The target is a glutaredoxin-like protein from Chloroflexota.

Target sequence: MSSDQINMYGTTWCGDCARSKRLLERLGVPYDWHNIEQDEKARAYVIEVNHGNRSVPTIVFPDGSVLVEPSDAELEKMVRAAGLK

Starting antibody Fv, numbered sequentially along each chain: VH: QVQLQESGPGLVKPSETLSLTCTVSGFSVSSYRLHWVRQAPGKGLEWLGVIYHSGGTNYNTPFTSRLTISVDTSKNQFSLKLSSVTAADTAVYYCARFDKGVLDHWGQGTLVTVSS VL: EIVLTQSPDFQSVTPKEKVTITCRASQSVYKFLHWYQQKPDQSPKLLIKHTSESVSGIPSRFSGSGSGTDFTLTINSLEAEDAATYYCQQSFDYPYTFGQGTKLEIK

Here is the predicted structure of the unmutated complex.
């Protein structure tokens, strides 16, 4: 769950996941990627946080804050608020 | 069996609000992203918008001031309202389910004509 | 907004021939490009997802290729039932967009 980096949970078929990855990469913000189709613990976590749904991307910040299916504007705002850029 | 079916008035007067409902079966509207797409007669497909699991929405730029997509989980339906319509809004309107990155199931479409 | 430009707009083809339809994106959509078939008076039907992935129930003569900005739908041995309009669609960035369509007719 927690770390000193952003943890992004998603799938390889998810265009929104790819877009959020590219935003973090453009901002130079490191993150750990978790493919919920290959990682049972990551999948269980996403389902729990999203009340039964496999909503992706699910993005977890070091302070435990969670964004689900965010726009690029929302993600960048949270990254800056968290002091990660 | 996954099915989607559009319903609503086929004729709408200019300046009024176009209102459509998509009734679904074989899945819950709360479990998938849901999209609206339209097609003017003889023209191509135009994406209108999506509603997410969270209830958030994203609308195509020309429609941001006029379009509302909403969901009614108790009826297993989602809907489209397009205000201030003109003849340019005459089209076949499709609802569609988004699963695993694609629009995998579509309704049959319903023609809405905007005419005085 | 990501513009998808298909080529050609229209093609009249002979059965059994190989047909290719191209889709060019105005910026990279990576692999998030999909193909739909629409026959007259019908809703669109998904043919190929994520550039090249097969879809259950779709004949194997349909295949997709490409990446980034340049994509191709191939029909390896055209059947009469393949007369339709074909659309590419990207799901990388909002608004989602479709190509203008390519209409195939049988000679």
């Amino acid at each position: 769950m927690s770390s000193d980096q952003i943890n992004m949970y998603g799938t390889t078929w998810c265009g929104d996941c790819a877009r959020s990855k590219r935003l973090l990469e453009r901002l130079g913000v490191p993150y750990d990627w978790h493919n919920i189709e290959q990682d049972e613990k990551a999948r269980a976590y996403v389902i729990e946080v999203n009340h039964g749904n496999r909503s992706v991307p699910t993005i977890v910040f070091p302070d435990g804050s969670v964004l689900v299916e965010p726009s690029d504007a929302e993600l960048e705002k949270m990254v800056r608020a968290a002091g990660l850029k | 069996q996954v099915q989607l079916q559009e319903s609503g008035p086929g004729l709408v007067k200019p300046s009024e609000t176009l209102s459509l409902t998509c009734t679904v079966s074989g899945f819950s509207v709360s479990s998938y992203r849901l999209h609206w797409v339209r097609q003017a007669p003889g023209k191509g497909l135009e994406w209108l918008g999506v509603i997410y699991h969270s209830g958030g929405t994203n609308y195509n730029t020309p429609f941001t001031s006029r379009l509302t997509i909403s969901v009614d989980t108790s009826k297993n339906q989602f809907s489209l309202k397009l205000s201030s319509v003109t003849a340019a809004d005459t089209a076949v309107y499709y609802c569609a389910r988004f699963d695993k990155g694609v629009l995998d199931h579509w309704g049959q479409g319903t023609l809405v004509t905007v005419s005085s | 907004e990501i513009v998808l430009t298909q080529s050609p707009d229209f093609q009249s083809v002979t059965p059994k021939e190989k047909v290719t339809i191209t889709c060019r994106a105005s910026q990279s959509v990576y692999k998030f490009l999909h193909w739909y078939q629409q026959k007259p008076d019908q809703s669109p039907k998904l043919l190929i997802k994520h550039t090249s992935e097969s879809v259950s129930g779709i004949p194997s003569r349909f295949s997709g290729s490409g990446s980034g900005t340049d994509f191709t739908l191939t029909i390896n041995s055209l059947e009469a039932e393949d007369a339709a309009t074909y659309y590419c669609q990207q799901s990388f960035d909002y608004p989602y967009t479709f190509g203008q369509g390519t209409k195939l007719e049988i000679k």

Every structure and outcome here is a computed prediction, and none comes from a binding measurement.

## Variant 1

Q: What does VH H53P with VL L33V do to the starting design, the first reference?

A: The pair is predicted to be harmful and is dropped. VH H53 rests against target N53 and hydrogen-bonds to target S55 and E69, bonds that proline cannot make. VL L33 has no steady target contact. The variant cannot be placed reliably on the target, so its own contacts are unknown.

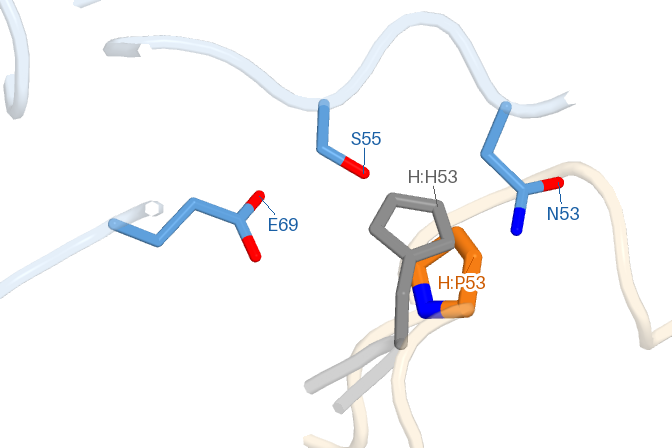
VH H53P is shown with target N53, S55 and E69, with the old side chain gray, the new one orange and the target's residues blue. Dashes in these pictures mark polar contacts in a single prediction; the text counts only contacts that most of the models share.

## Variant 2

Q: How does VL Y30W/D93W compare with the reference?

A: It is predicted to weaken binding, so the reference stands. VL Y30 hydrogen-bonds to target R22, and VL D93 forms a salt bridge with target R19. No dependable complex emerges, but two bulky, uncharged rings may suit these arginines poorly.

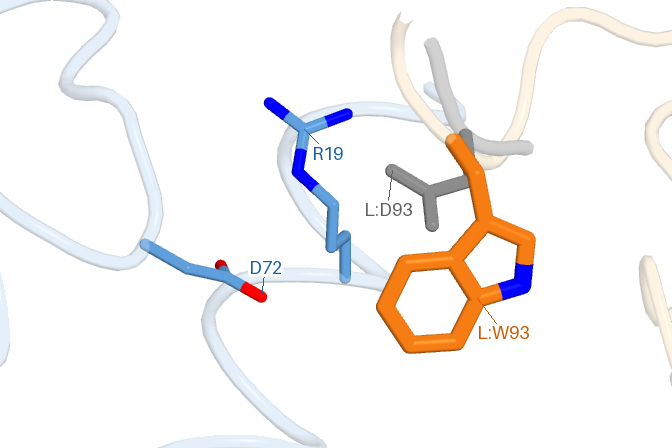
VL D93W is shown with target R19 and D72.

## Variant 3

Q: What follows from VH R33K with VL F92A?

A: These changes are predicted to be harmful and are discarded. VH R33, in CDR-H1, forms salt bridges with target D16 and E69 and hydrogen-bonds to the backbone of target V56. VL F92 lies against target A18 and R19. The new arrangement is uncertain, though lysine probably cannot span arginine's partners, and alanine offers little packing surface.

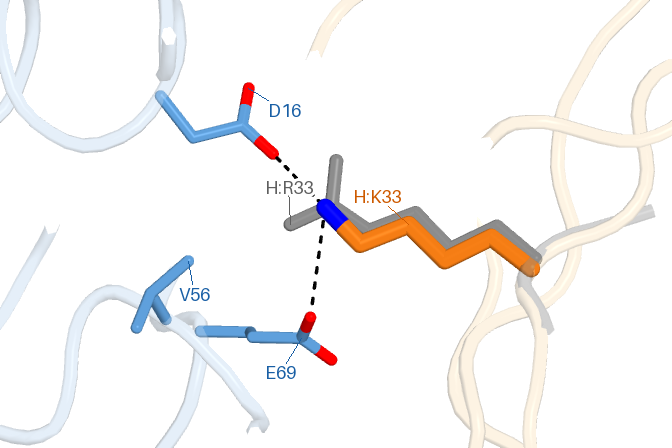
VH R33K is shown with target D16, V56 and E69.

## Variant 4

Q: How does the design fare with VL F32Q/F92Q?

A: Binding is predicted to weaken, and neither change is kept. VL F32, in CDR-L1, covers target W13, C14, G15 and A18, and VL F92, in CDR-L3, continues that cover to target R19. Flexible, polar glutamines plausibly fit this patch less well than rings, although the variant has no trustworthy model.

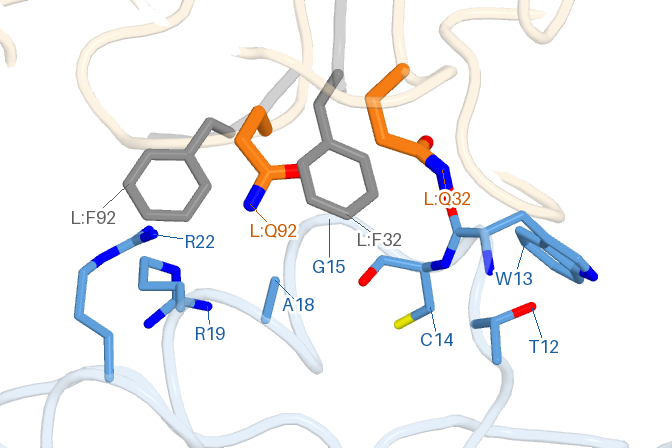
VL F32Q/F92Q is shown with target T12, W13, C14, G15, A18, R19 and R22.

## Variant 5

Q: What is the effect of VH K100E with VL D93A?

A: The combination is predicted to be harmful and is set aside. VH K100, in CDR-H3, leans on target W13. Alanine at VL 93 cannot keep the salt bridge to target R19, a possible cause, but the variant's position is unresolved and the two effects cannot be separated.

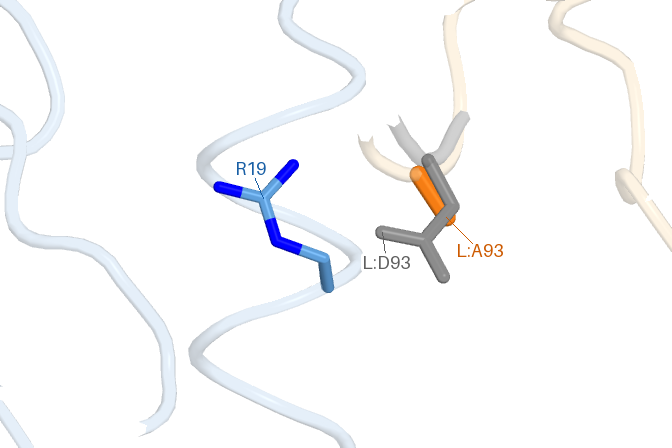
VL D93A is shown with target R19.

## Variant 6

Q: What happens when VH K100L joins VL S91N?

A: This is predicted to weaken binding greatly, leaving the reference in place. VH K100 contacts target W13, while VL S91 only grazes target G15 and D16. These modest contacts do not explain so large a loss, and the variant yields no reliable structure.

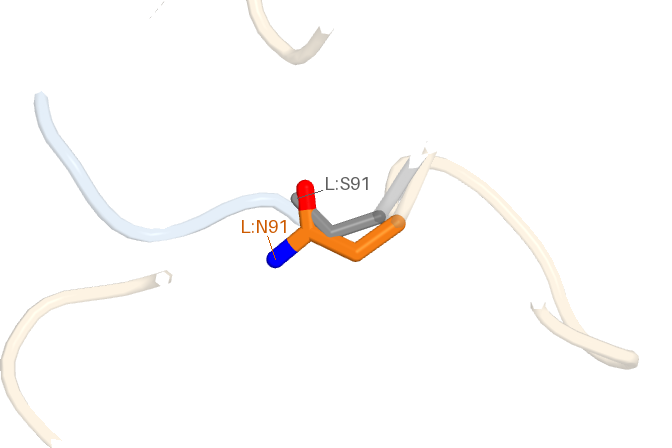
VL S91N is shown overlaid on the reference pose, with no target residue near enough to draw.

## Variant 7

Q: Where does VH R33N with VL F32I leave the design?

A: The pair is predicted to be very harmful and is rejected. Asparagine lacks the charge and reach that VH R33 brings to target D16 and E69. Isoleucine lacks the flat face that VL F32 presents around target W13 and G15. Either loss could matter, and the new contacts remain undetermined.

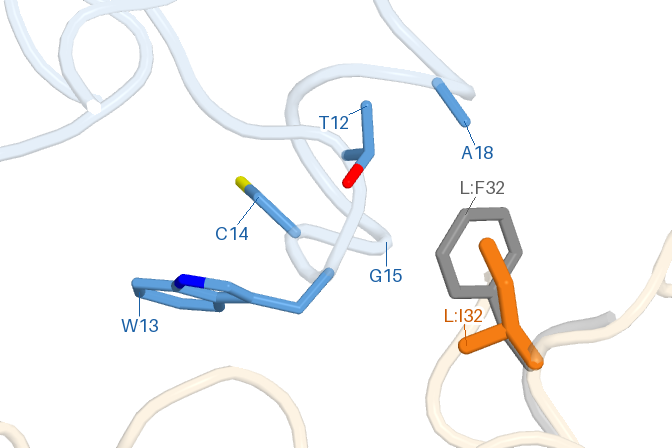
VL F32I is overlaid on the reference pose with target T12, W13, C14, G15 and A18.

## Variant 8

Q: How does VH R33K/K100V turn out?

A: Much weaker binding is predicted, so it is not adopted. The arginine linking target D16, V56 and E69 is replaced, as is the long side chain beside target W13. No convincing complex is found. Both variants with lysine at VH 33 lose ground, suggesting that positive charge alone is insufficient there.

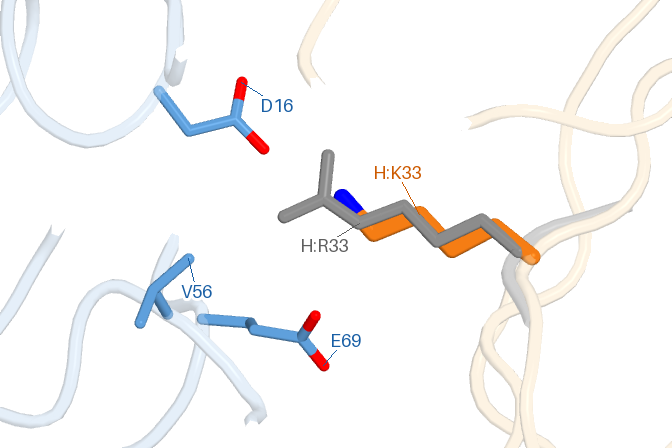
VH R33K is overlaid on the reference pose with target D16, V56 and E69.

## Variant 9

Q: What comes of VH K100E with VL S91M?

A: The pair is predicted to be helpful, and this variant becomes the reference. VH E100 rests on target W13 as lysine does, and VL M91, like serine, only brushes target G15 and D16. The contacts therefore leave the gain unexplained. Since VH K100E also appears in variant 5, the accompanying change evidently matters.

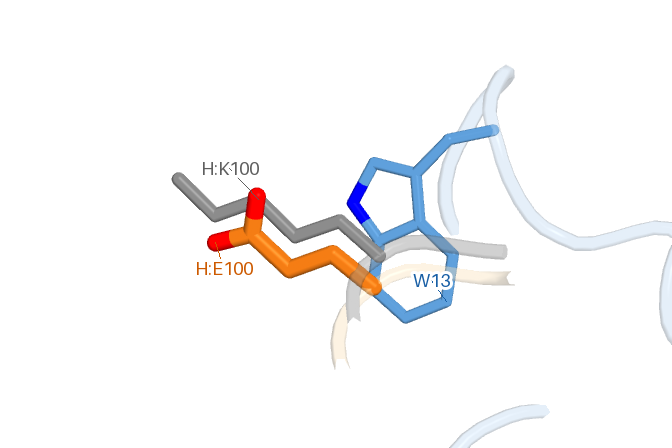
VH K100E is shown with target W13.

## Variant 10

Q: How does this reference respond to VH H53P with VL D93P?

A: The prolines are predicted to be very harmful and are not retained. They remove the side chains that hydrogen-bond to target S55 and pair with target R19, respectively. Proline's rigid backbone may also distort CDR-H2 and CDR-L3, but the modelled complex is too uncertain to tell.

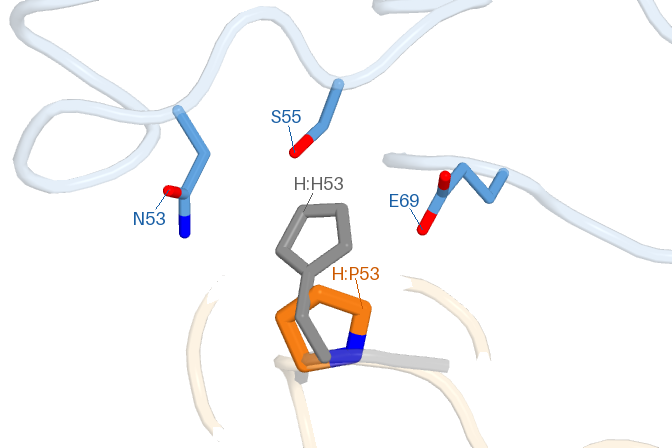
VH H53P is overlaid on the reference pose with target N53, S55 and E69.

## Variant 11

Q: What does VL Y30E/F32Y do?

A: It is predicted to strengthen binding, and both changes enter the reference. VL Y30, by now only skimming target R22, gives way to a glutamate that forms a salt bridge with it. VL Y32 keeps the ring contacts with target W13, C14, G15 and A18 and adds a hydrogen bond to the backbone of target T12. Either new interaction, or both, could account for the gain.

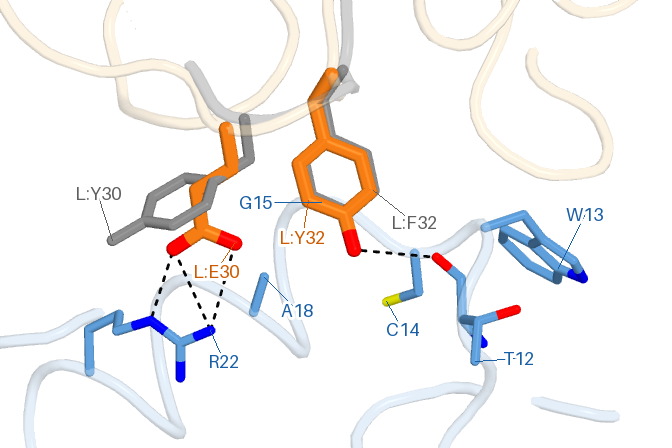
VL Y30E/F32Y is shown with target T12, W13, C14, G15, A18 and R22.

## Variant 12

Q: What is the result of VH Y52K/H53Y in CDR-H2?

A: Stronger binding is predicted, making this the reference. VH K52 preserves tyrosine's packing against target E69 and adds a hydrogen bond to its backbone. A positive charge may also suit that acidic neighbourhood. VH Y53 still lies against target N53 but loses histidine's contacts with target S55, so the hydrogen bond there appears dispensable in this pairing.

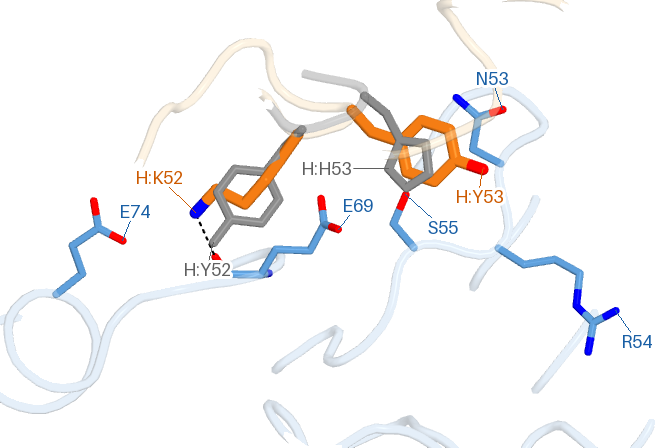
VH Y52K/H53Y is shown with target N53, R54, S55, E69 and E74.

## Variant 13

Q: How does VH S30M with VL F92M compare?

A: The pair is predicted to be harmless but brings no clear gain, so the reference stays. VH S30's backbone hydrogen bond to target N53 gives way to a faint contact. VL M92 retains both the packing against target A18 and R19 and the backbone hydrogen bond to R19, suggesting that a sizeable nonpolar chain can stand in for the ring.

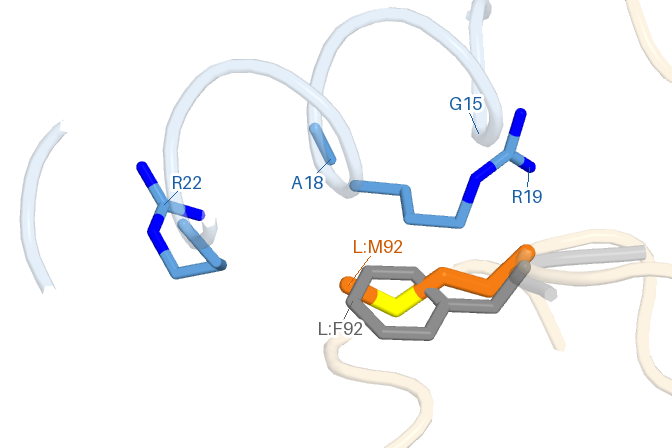
VL F92M is shown with target G15, A18, R19 and R22.

## Variant 14

Q: What happens with VH K52H and VL D93T?

A: Together they are predicted to weaken binding and are left behind. VH H52 still touches and hydrogen-bonds to target E69, though no longer to its backbone. VL T93 stays against target R19 but loses the salt bridge. That loss may outweigh any relief from removing an acid near target D72, although the histidine could also contribute.

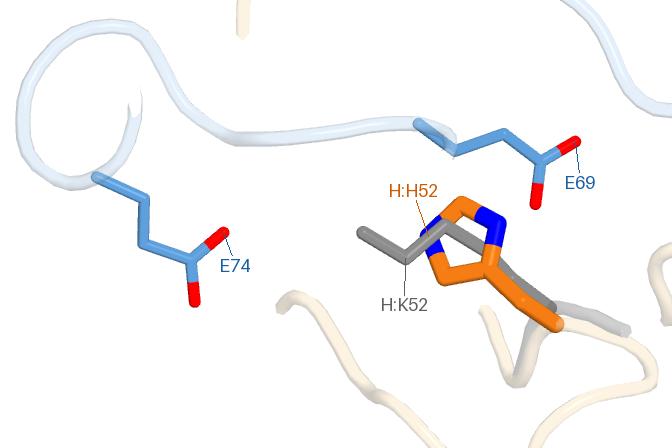
VH K52H is shown with target E69 and E74.

## Variant 15

Q: What effect does VH R33F with VL Y32I have?

A: It is predicted to weaken binding sharply, and the reference holds. Phenylalanine cannot reproduce the salt bridges from VH R33 to target D16 and E69. Isoleucine has neither the ring that VL Y32 lays near target W13 nor a hydroxyl for target T12. With no credible placement of the variant, these remain likely causes only.

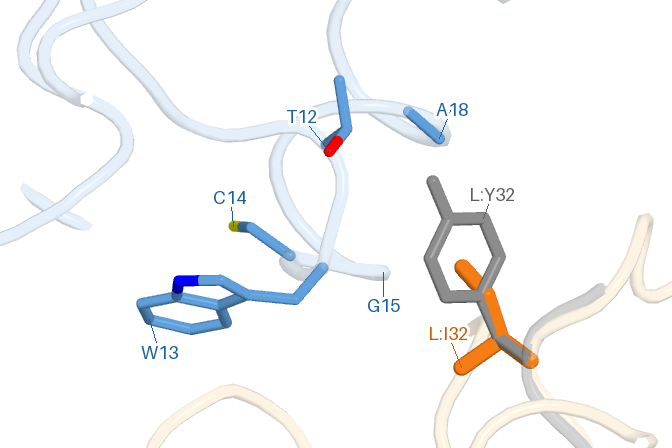
VL Y32I is overlaid on the reference pose with target T12, W13, C14, G15 and A18.

## Variant 16

Q: How does VH G101W with VL K31N fare?

A: The changes are predicted to be very harmful, and neither carries forward. VH G101 sits at the edge of contact with target W13, and VL K31 hydrogen-bonds to the backbone of target T12. Tryptophan may crowd the interface or reshape CDR-H3, and asparagine may be too short to keep the bond. The resulting geometry is unclear.

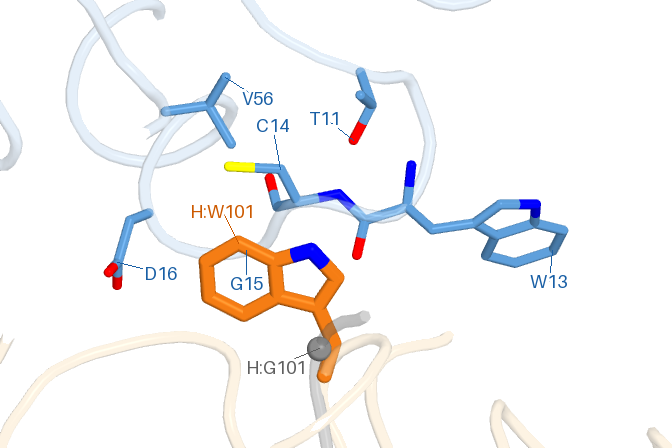
VH G101W is shown with target T11, W13, C14, G15, D16 and V56.

## Variant 17

Q: What follows from VH Y53N/E100D?

A: This is predicted to be harmful, so the reference is unchanged. VH Y53's packing against target N53 dwindles to glancing contacts with target N53, S55 and E69. Aspartate at VH 100 keeps glutamate's charge but hardly reaches target W13. Both replacements are smaller, which points to lost packing.

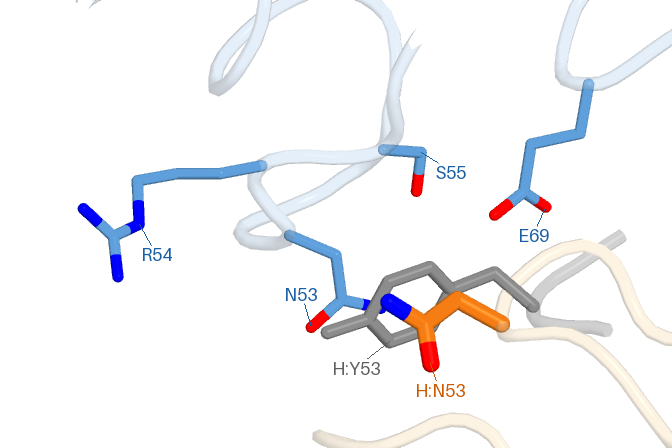
VH Y53N is shown with target N53, R54, S55 and E69.

## The resulting design

The best design is variant 12, which carries VH Y52K/H53Y/K100E and VL Y30E/F32Y/S91M. It is predicted to bind far better than the starting design, and its interface is modelled with confidence.

Final sequence: VH: QVQLQESGPGLVKPSETLSLTCTVSGFSVSSYRLHWVRQAPGKGLEWLGVIKYSGGTNYNTPFTSRLTISVDTSKNQFSLKLSSVTAADTAVYYCARFDEGVLDHWGQGTLVTVSS VL: EIVLTQSPDFQSVTPKEKVTITCRASQSVEKYLHWYQQKPDQSPKLLIKHTSESVSGIPSRFSGSGSGTDFTLTINSLEAEDAATYYCQQMFDYPYTFGQGTKLEIK

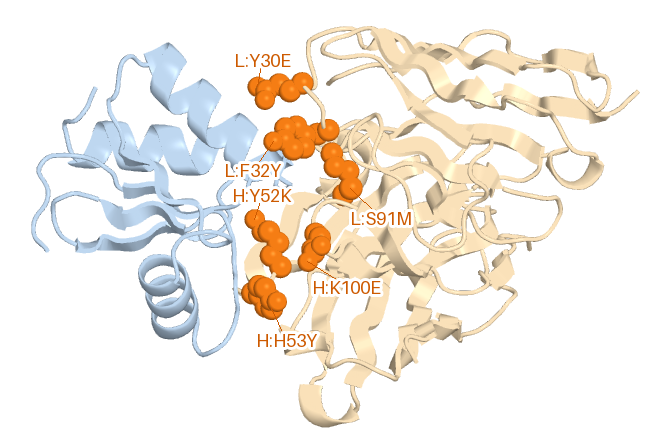
The whole final complex is shown with the target pale blue, the binder pale orange and the side chains that differ from the start as orange spheres.

## What this target wants

The predictions favor matching the target's charges locally: arginine at VH 33 for target D16 and E69, glutamate at VL 30 for target R22, and aspartate at VL 93 for target R19. Lysine at VH 52 suits target E69, and VL Y96 hydrogen-bonds to target D16.

They also favor enclosing target W13 with VH F98, VL H50, VL Y32 and a side chain with glutamate's reach at VH 100, while VL K31 and Y32 hydrogen-bond to the backbone of target T12. A ring at VH 53 covers target N53, and phenylalanine or methionine at VL 92 covers target A18 and R19. Methionine is accommodated at VL 91, though its role is unclear.

The predictions argue against replacing VH R33 or VL D93, removing the ring at VL 32, shrinking the packing side chains, putting proline at VH 53 or VL 93, and adding bulk at VH 101. Because every variant makes two changes, each single-position preference is an inference.